Redesigning an antibody against a phage tail assembly protein

The target was a phage tail assembly protein from Parasutterella, or possibly one domain of it. Its binding site spanned several helices, a connecting loop and the end of the chain. The binder was an antibody Fv, made of heavy-chain and light-chain variable domains.

Target sequence: MKYEFFKPYKFEDKEYSEIELDLDGLRGSDIESAMIQVEDLTKMGQRIPTAASWKFLAARASKLPVEFFTNLPARDWLKLSGIVSPFFDS

Starting antibody: VH: QVQLVESGGGVVQPGRSLRLSCAASGFTISKYAMHWVRQAPGKGLEWVAVMLAKFGLTDYVDSVKGRFTISRDNSKNTLYLQMNRLRAEDTAVYYCARHEKDRPFPGEPGFTGAMGVWGQGTTVTVSS VL: DIQMTQSPSSLSASVGDRVTITCRASQGIEPYLGWYQQKPGKAPKRLIYAAAFLQSGVPSRFSGSGSGTEFTLTISSVQPEDFVTYYCLQYYFYPWTFGGGTKVEIK

Structure prediction before any mutation:
Amino acid sequence: MKYEFFKPYKFEDKEYSEIELDLDGLRGSDIESAMIQVEDLTKMGQRIPTAASWKFLAARASKLPVEFFTNLPARDWLKLSGIVSPFFDS
Amino acid sequence: QVQLVESGGGVVQPGRSLRLSCAASGFTISKYAMHWVRQAPGKGLEWVAVMLAKFGLTDYVDSVKGRFTISRDNSKNTLYLQMNRLRAEDTAVYYCARHEKDRPFPGEPGFTGAMGVWGQGTTVTVSS
Amino acid sequence: DIQMTQSPSSLSASVGDRVTITCRASQGIEPYLGWYQQKPGKAPKRLIYAAAFLQSGVPSRFSGSGSGTEFTLTISSVQPEDFVTYYCLQYYFYPWTFGGGTKVEIK
């Protein structure tokens, strides 16, 4: 799917008006990798995907670094979390 | 009208089993993550278990792991909590709750919420 | 597990007072914090989700703030029906964990 930013988002040396998210292309190994990345960040393992997982899954679905999603403007952050989280938790 | 109704509570001796039911109406239960939460007499709230919607993955608080099983029957639109090897400390009111897909901004995708729709609870008493 | 430390455990207030309740998480939980009200003999009722979003139908005297590890529920002018118990909930990591509760009592 294509996500359009509310305003152009500058990340590192590039400006983004939109990104491509391939959530349906994610595999079980991507879910496992995201959970490992959550554990590395927080020092807490999780037995199933959680709210913490959404940024790592978005990064894998877009082929962008997780910092791209961590540093989003608040409105885009909330909207993208609402798009990605239901894929795994509801 | 979205509603959850728990049943199946009762008085049982330690070591026995009970199955709690949570009948959902006004929504399709398989489209939402569902939770069980309990409250011992005079105590605070304790999260017990979750069943996620899409893949049916589950998790539990450690004190009930291996003894309790959350499940659902989509044809009956009902969530269950099978409670085996019950202990006195499992005595509580048990609530089922729906994991919300909140929409704070009209016309935009939802935001993952916490538990927004609750049943009225069913009481489990474990005593000799 | 994420520990939620809720304070105070109880407080006394008069009708019209401003009431503030705090929760501290043992590590960052981003905005994934909810506030619940529970009247005696009733199921909990969600007031706030995602730290600051008011549940539809909840009076505007309730507000939430905070992010990361420290969160606050404020009742701007306490009403007679507000003298009940409040809980925070972190929903960032499983197991989900509630704060210990705050009983708001009439002075």

Numbering is sequential along each chain and follows no antibody scheme. At the outset, heavy-chain CDR-H2 met target R47, I48, D89 and S90, while CDR-H3 lay along the helical stretch from target R75 to D89. Light-chain CDR-L1 faced target W54, K55 and W77, and CDR-L3 covered the region from target V38 to A52.

All structures here were computer models, and every effect on binding was predicted by scoring them, not measured. Each variant was compared with the parent sequence, meaning the best design up to that point.

1. Light-chain P31F and Y32F together gave a large predicted gain. At position 31, phenylalanine kept the proline's contact with target W77 while offering a broader nonpolar surface. At position 32, removing the hydroxyl exchanged a hydrogen bond to target W54 for packing against it, and the ring stayed against target A51 and W77. Heavy-chain A33 and H99 also reached target D89. Nonpolar rings plausibly suited this pair of tryptophans, although neither replacement could be credited alone. Both were carried forward.

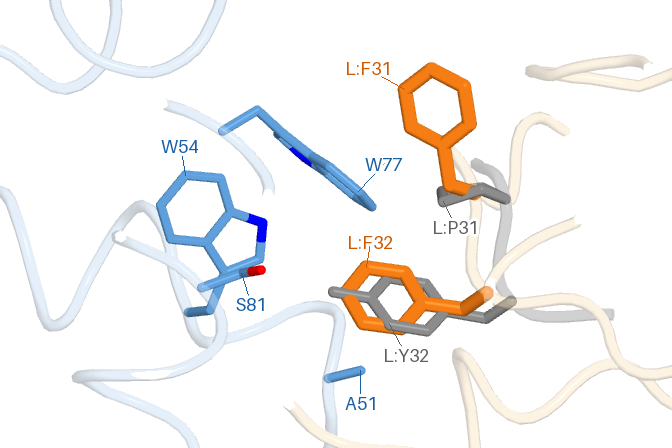
Light-chain P31F and Y32F are shown with target A51, W54, W77 and S81, with old side chains in gray, new ones in orange and target residues in blue. Here and below, any dashes link polar atoms that lie close in one sampled model; a bond that most other predictions lack is treated as absent in the text.

2. With heavy-chain E100P and F111Y, predicted affinity fell. The glutamate had only grazed target D89, and proline made no lasting contact. The phenylalanine had rested on target L78 and G82, whereas tyrosine lay against target A51 and S85. The added hydroxyl may have been ill suited to the original nonpolar spot, or proline may have strained CDR-H3. The parent sequence was retained.

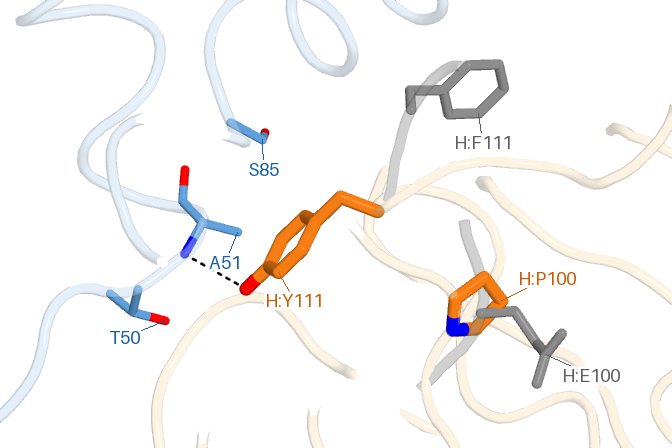
Heavy-chain E100P and F111Y are shown with target T50, A51 and S85, with the old binder superimposed on the new pose.

3. Heavy-chain F111I, made alone, was predicted to boost binding. Phenylalanine had touched target L78 and G82, and isoleucine kept only L78 in this model. Elsewhere, heavy-chain K101 gained a hydrogen bond to target S85, while heavy-chain A33 left target D89. A smaller, branched side chain probably fitted the leucine well and let the loop settle differently against the helix. The replacement was kept.

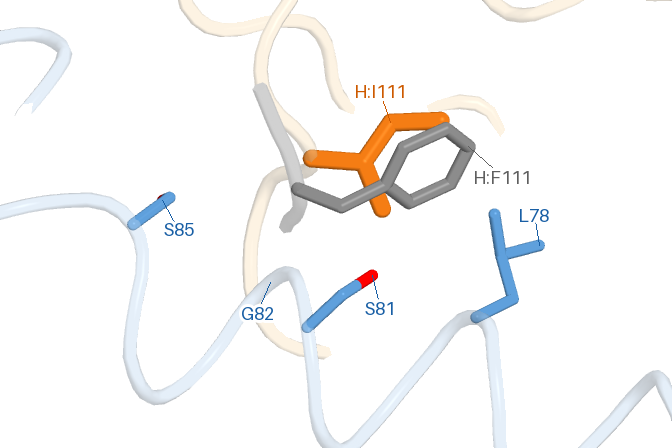
Heavy-chain F111I appears beside target L78, S81, G82 and S85.

4. The variant with heavy-chain K54R and T112S was superior by the score. Arginine preserved the lysine's backbone hydrogen bond to target S90, an interaction that did not use the side chain. Serine stayed against target D89 but lacked the threonine's hydrogen bond to it and its contact with target F88. These contacts did not explain the gain. Both replacements entered the parent sequence.

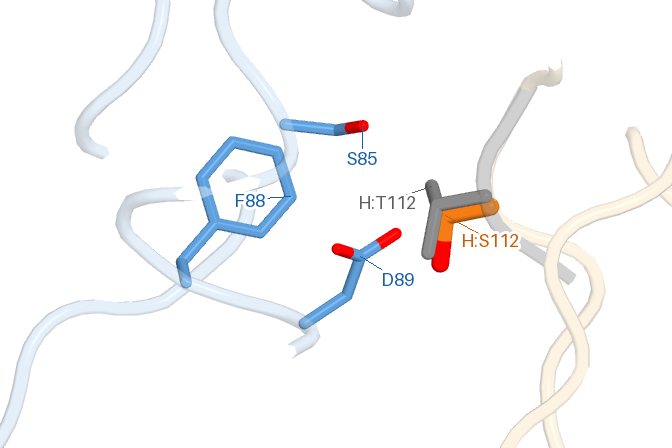
Heavy-chain T112S is drawn with target S85, F88 and D89.

5. Predicted affinity rose with heavy-chain A114G and light-chain F93I. Heavy-chain position 114 had no persistent target contact before or after. At light-chain position 93, isoleucine retained target T42, M44 and Q46 but gave up A52. Light-chain Q27 reached target T42, and light-chain Y92 lost a backbone hydrogen bond to target T50. A compact hydrophobic group may have sat more easily against the target loop, or glycine may have relaxed CDR-H3. Both were carried forward.

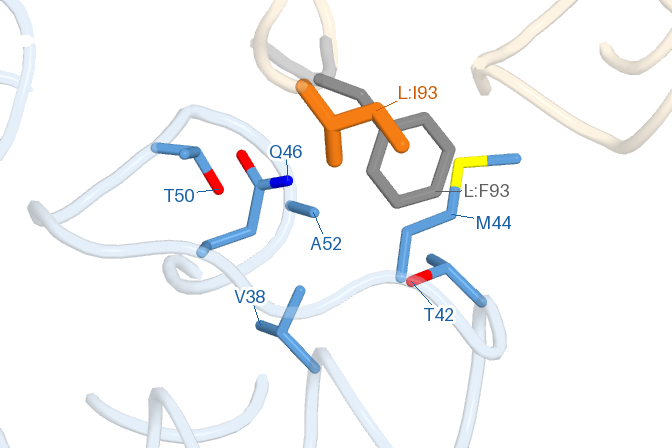
Light-chain F93I is shown among target V38, T42, M44, Q46, T50 and A52.

6. Light-chain F31D and I93M brought a large predicted loss. In the parent sequence, the phenylalanine had covered target W77, L78 and S81, and the isoleucine had met target T42, M44 and Q46. The variant could not be placed reliably on the target, so its contacts were unknown. Putting a charge on a largely hydrophobic patch was a likely cost, though the more flexible methionine may have contributed. Neither was kept.

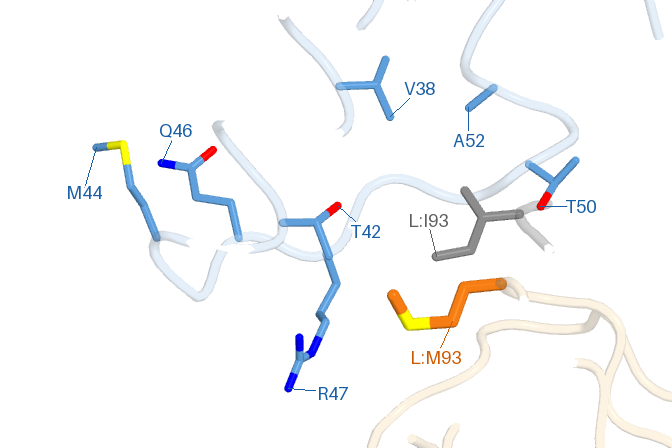
Light-chain I93M appears with target residues including T42, M44, Q46 and R47.

7. Heavy-chain A53S and K101Q left predicted affinity about the same. Serine reproduced the alanine's packing and backbone hydrogen bond with target S90. The lysine had formed a salt bridge with target D89 and a hydrogen bond to target S85, whereas glutamine hydrogen-bonded to D89. A neutral polar group apparently served about as well as a charge here. The parent sequence stood.

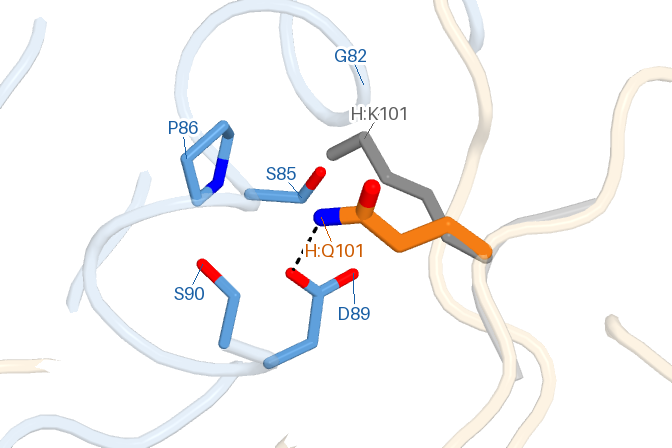
Heavy-chain K101Q is drawn with target G82, S85, P86, D89 and S90.

8. Light-chain Y91R and Y92E were expected to hurt binding greatly. The tyrosine at 91 had only brushed target A51, while that at 92 had lain against target A51 and A52. Arginine now formed a salt bridge with target D89, and glutamate formed one with target K55 while losing the packing against A51. However, heavy-chain K101 lost its bonds to target S85 and D89, and heavy-chain A53 lost its backbone bond to target S90. The new ion pairs perhaps failed to repay the cost of removing two rings and stripping water from charged groups. The variant was dropped.

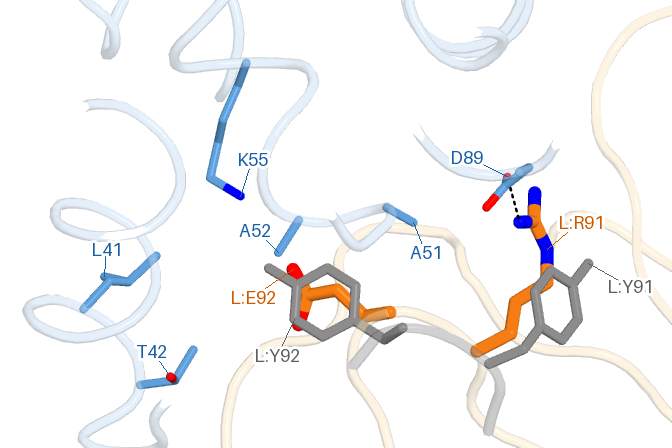
Light-chain Y91R and Y92E are shown with target L41, T42, A51, A52, K55 and D89.

9. Combining light-chain F32Y and I93Y made a variant that was far inferior by the score. The restored tyrosine at 32 hydrogen-bonded to target W54 and touched W77, but lost the phenylalanine's packing against target W54 and F88. At 93, tyrosine left target M44 and Q46 for V38, L41, T50 and A52, keeping T42. Light-chain I2 also lost target M44. The bulkier residue at 93 may have shifted the light chain on the target loop, but the two effects were not separable. Both were discarded.

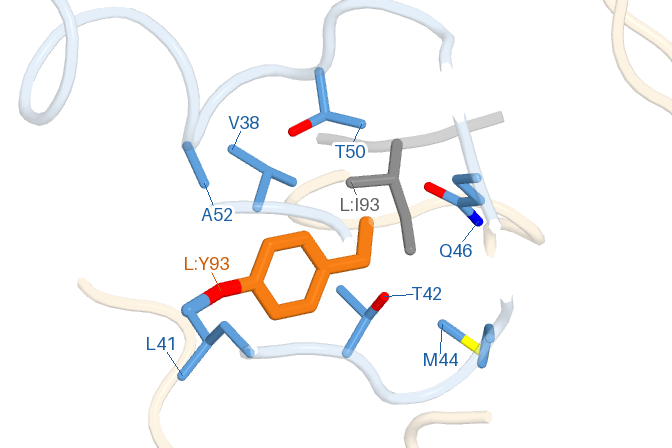
Light-chain I93Y appears among target V38, L41, T42, M44, Q46, T50 and A52.

10. Heavy-chain I111F with light-chain I93L was predicted to diminish binding. Phenylalanine touched target L78 alone, where isoleucine in the current parent sequence also reached G82, and heavy-chain K101 lost its bonds to target S85 and D89. Leucine kept the contacts of light-chain I93 and added target A52. Since variant 3 had isolated a preference for isoleucine at heavy-chain position 111, the reversal was the likelier cause. The parent sequence was unchanged.

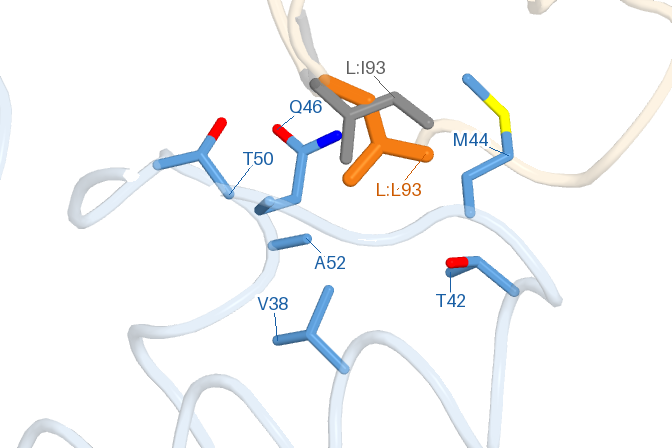
Light-chain I93L is drawn with target V38, T42, M44, Q46, T50 and A52.

11. Heavy-chain K101S and light-chain E30W caused predicted affinity to fall sharply. Serine lost the lysine's hold on target S85 and D89. The glutamate had hydrogen-bonded to target W54 and W77 and paired with target K55, whereas tryptophan merely lay against target T70 and W77. A carboxylate can accept hydrogen bonds from tryptophans while balancing a lysine's charge, so losing that network was a plausible cost. Neither replacement was adopted.

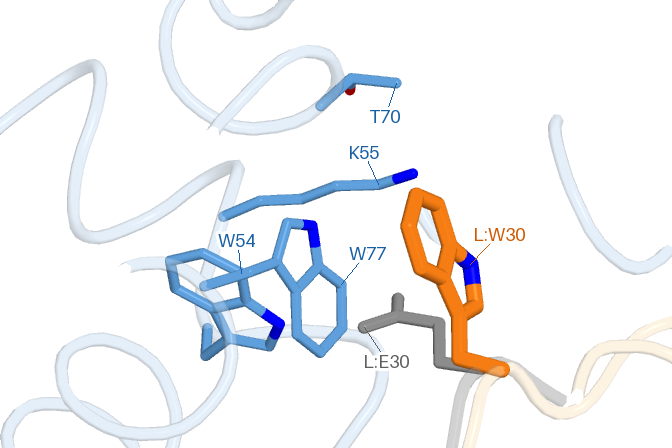
Light-chain E30W is shown with target W54, K55, T70 and W77.

12. Heavy-chain K101P and G110P were expected neither to help nor to hurt appreciably. Proline at 101 gave up the lysine's contacts with target S85 and D89, while position 110 remained only marginally in touch with target G82 and S85. Unless the prolines compensated by stiffening the loop, the lysine's bonds were dispensable, which pointed toward light-chain E30W as the main liability in variant 11. The parent sequence was retained.

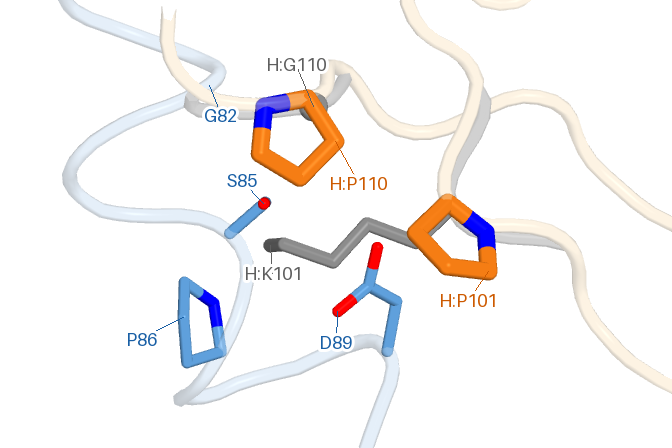
Heavy-chain K101P and G110P appear beside target G82, S85, P86 and D89.

13. Heavy-chain E108D and light-chain Y94N scored about level with the parent sequence. Aspartate kept the glutamate's salt bridge to target R75 and added one to target K79. Asparagine retained the tyrosine's backbone hydrogen bond to target Q46 and its contact with T50, but no longer reached target I48. Either both changes were minor or they offset each other. They were not carried forward.

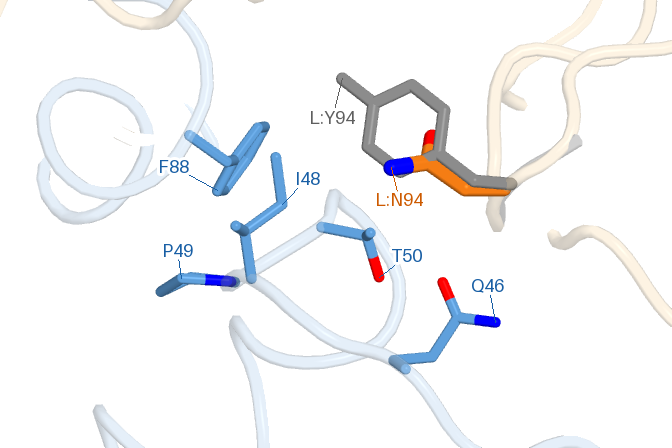
Light-chain Y94N is drawn with target Q46, I48, P49, T50 and F88.

14. Heavy-chain E108K and P109L produced no clear predicted gain or loss. Reversing the charge removed the salt bridge to target R75 and left the lysine without a stable partner. Leucine extended the proline's contact with target I83 to K79 and G82. The added packing may have made up for the lost ion pair, or that pair may have been worth little. The parent sequence stood.

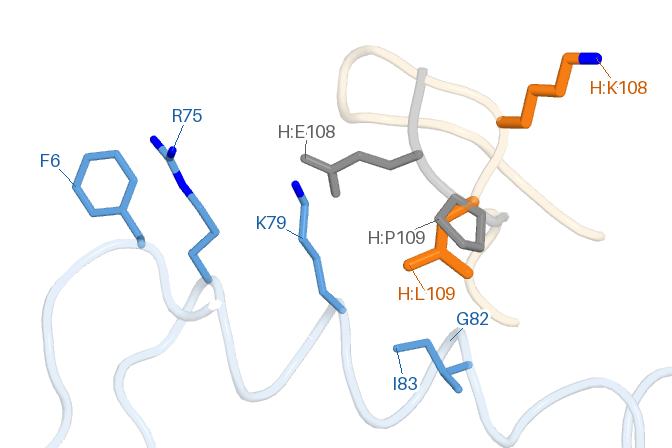
Heavy-chain E108K and P109L are shown with target F6, R75, K79, G82 and I83.

15. Heavy-chain D59E and light-chain F31Y led to a large predicted loss. The aspartate had paired with target R47 and rested against I48, but the longer glutamate only skimmed target Q46 and I48. Tyrosine kept target W77 but left L78 and S81, hydrogen-bonding instead to the backbone of target L72 and A74. Both replacements looked conservative, yet an extra methylene or hydroxyl may have been enough to spoil a close fit. Both were rejected.

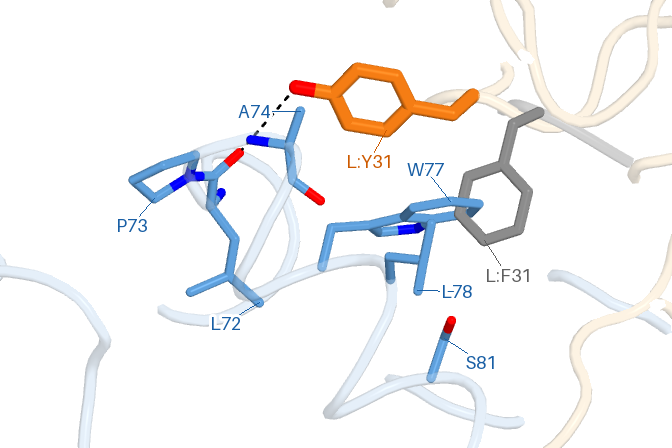
Light-chain F31Y appears with target L72, P73, A74, W77, L78 and S81.

16. Heavy-chain R54W with light-chain Y92H was expected to hurt binding. Tryptophan kept the backbone bond to target S90 and added contacts with target I31, P49 and F87. Histidine held target A52 and gained a backbone hydrogen bond to T50, but lost the tyrosine's packing and backbone bond with target A51. Light-chain F31 also lost target L78. Such losses may have outweighed the tryptophan's added surface, though neither replacement was tested alone. The variant was set aside.

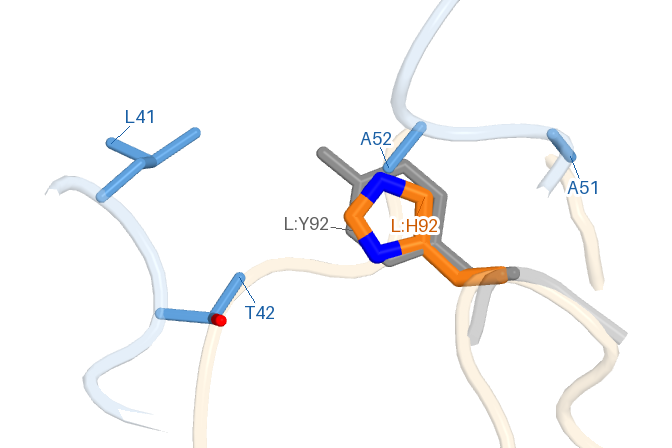
Light-chain Y92H is drawn with target L41, T42, A51 and A52.

The best design overall was variant 5, which carried heavy-chain K54R, F111I, T112S and A114G with light-chain P31F, Y32F and F93I. It showed a large predicted gain over the starting antibody, and its interface was modelled with confidence.

Final antibody: VH: QVQLVESGGGVVQPGRSLRLSCAASGFTISKYAMHWVRQAPGKGLEWVAVMLARFGLTDYVDSVKGRFTISRDNSKNTLYLQMNRLRAEDTAVYYCARHEKDRPFPGEPGISGGMGVWGQGTTVTVSS VL: DIQMTQSPSSLSASVGDRVTITCRASQGIEFFLGWYQQKPGKAPKRLIYAAAFLQSGVPSRFSGSGSGTEFTLTISSVQPEDFVTYYCLQYYIYPWTFGGGTKVEIK

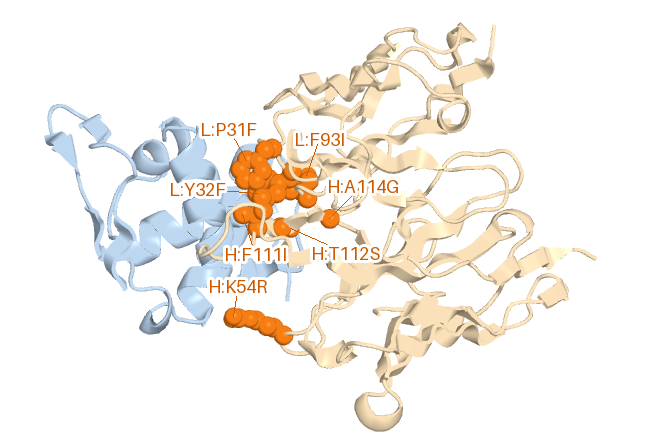
The whole final complex is shown with the target in pale blue, the binder in pale orange and the side chains that differ from the start as orange spheres.

On the light chain, the predictions favored phenylalanines at 31 and 32 against the hydrophobic surface of target W54, W77, L78 and F88, with glutamate at 30 bonding to the tryptophans and target K55. They also favored tyrosine at 92 against target A51 and A52, and a compact, branched isoleucine at 93 against target T42, M44 and Q46. All these preferences were inferred from paired replacements.

On the heavy chain, the clearest predicted preference was for isoleucine over an aromatic ring at 111, beside target L78. The favored design also had aspartate at 59 paired with target R47, backbone hydrogen bonds from 53 and 54 to target S90, and a small serine at 112. Heavy-chain positions 101 and 108 tolerated quite different side chains despite their salt bridges.

The predictions argued against variants that put new charges at light-chain 31, 91 and 92, hydroxyls on the rings at light-chain 31 and 32, large aromatics at light-chain 30 and 93, or a longer acid at heavy-chain 59. Overall, they favored closely fitted nonpolar side chains bordered by well-placed acidic ones, and extra contacts alone did not ensure a predicted gain.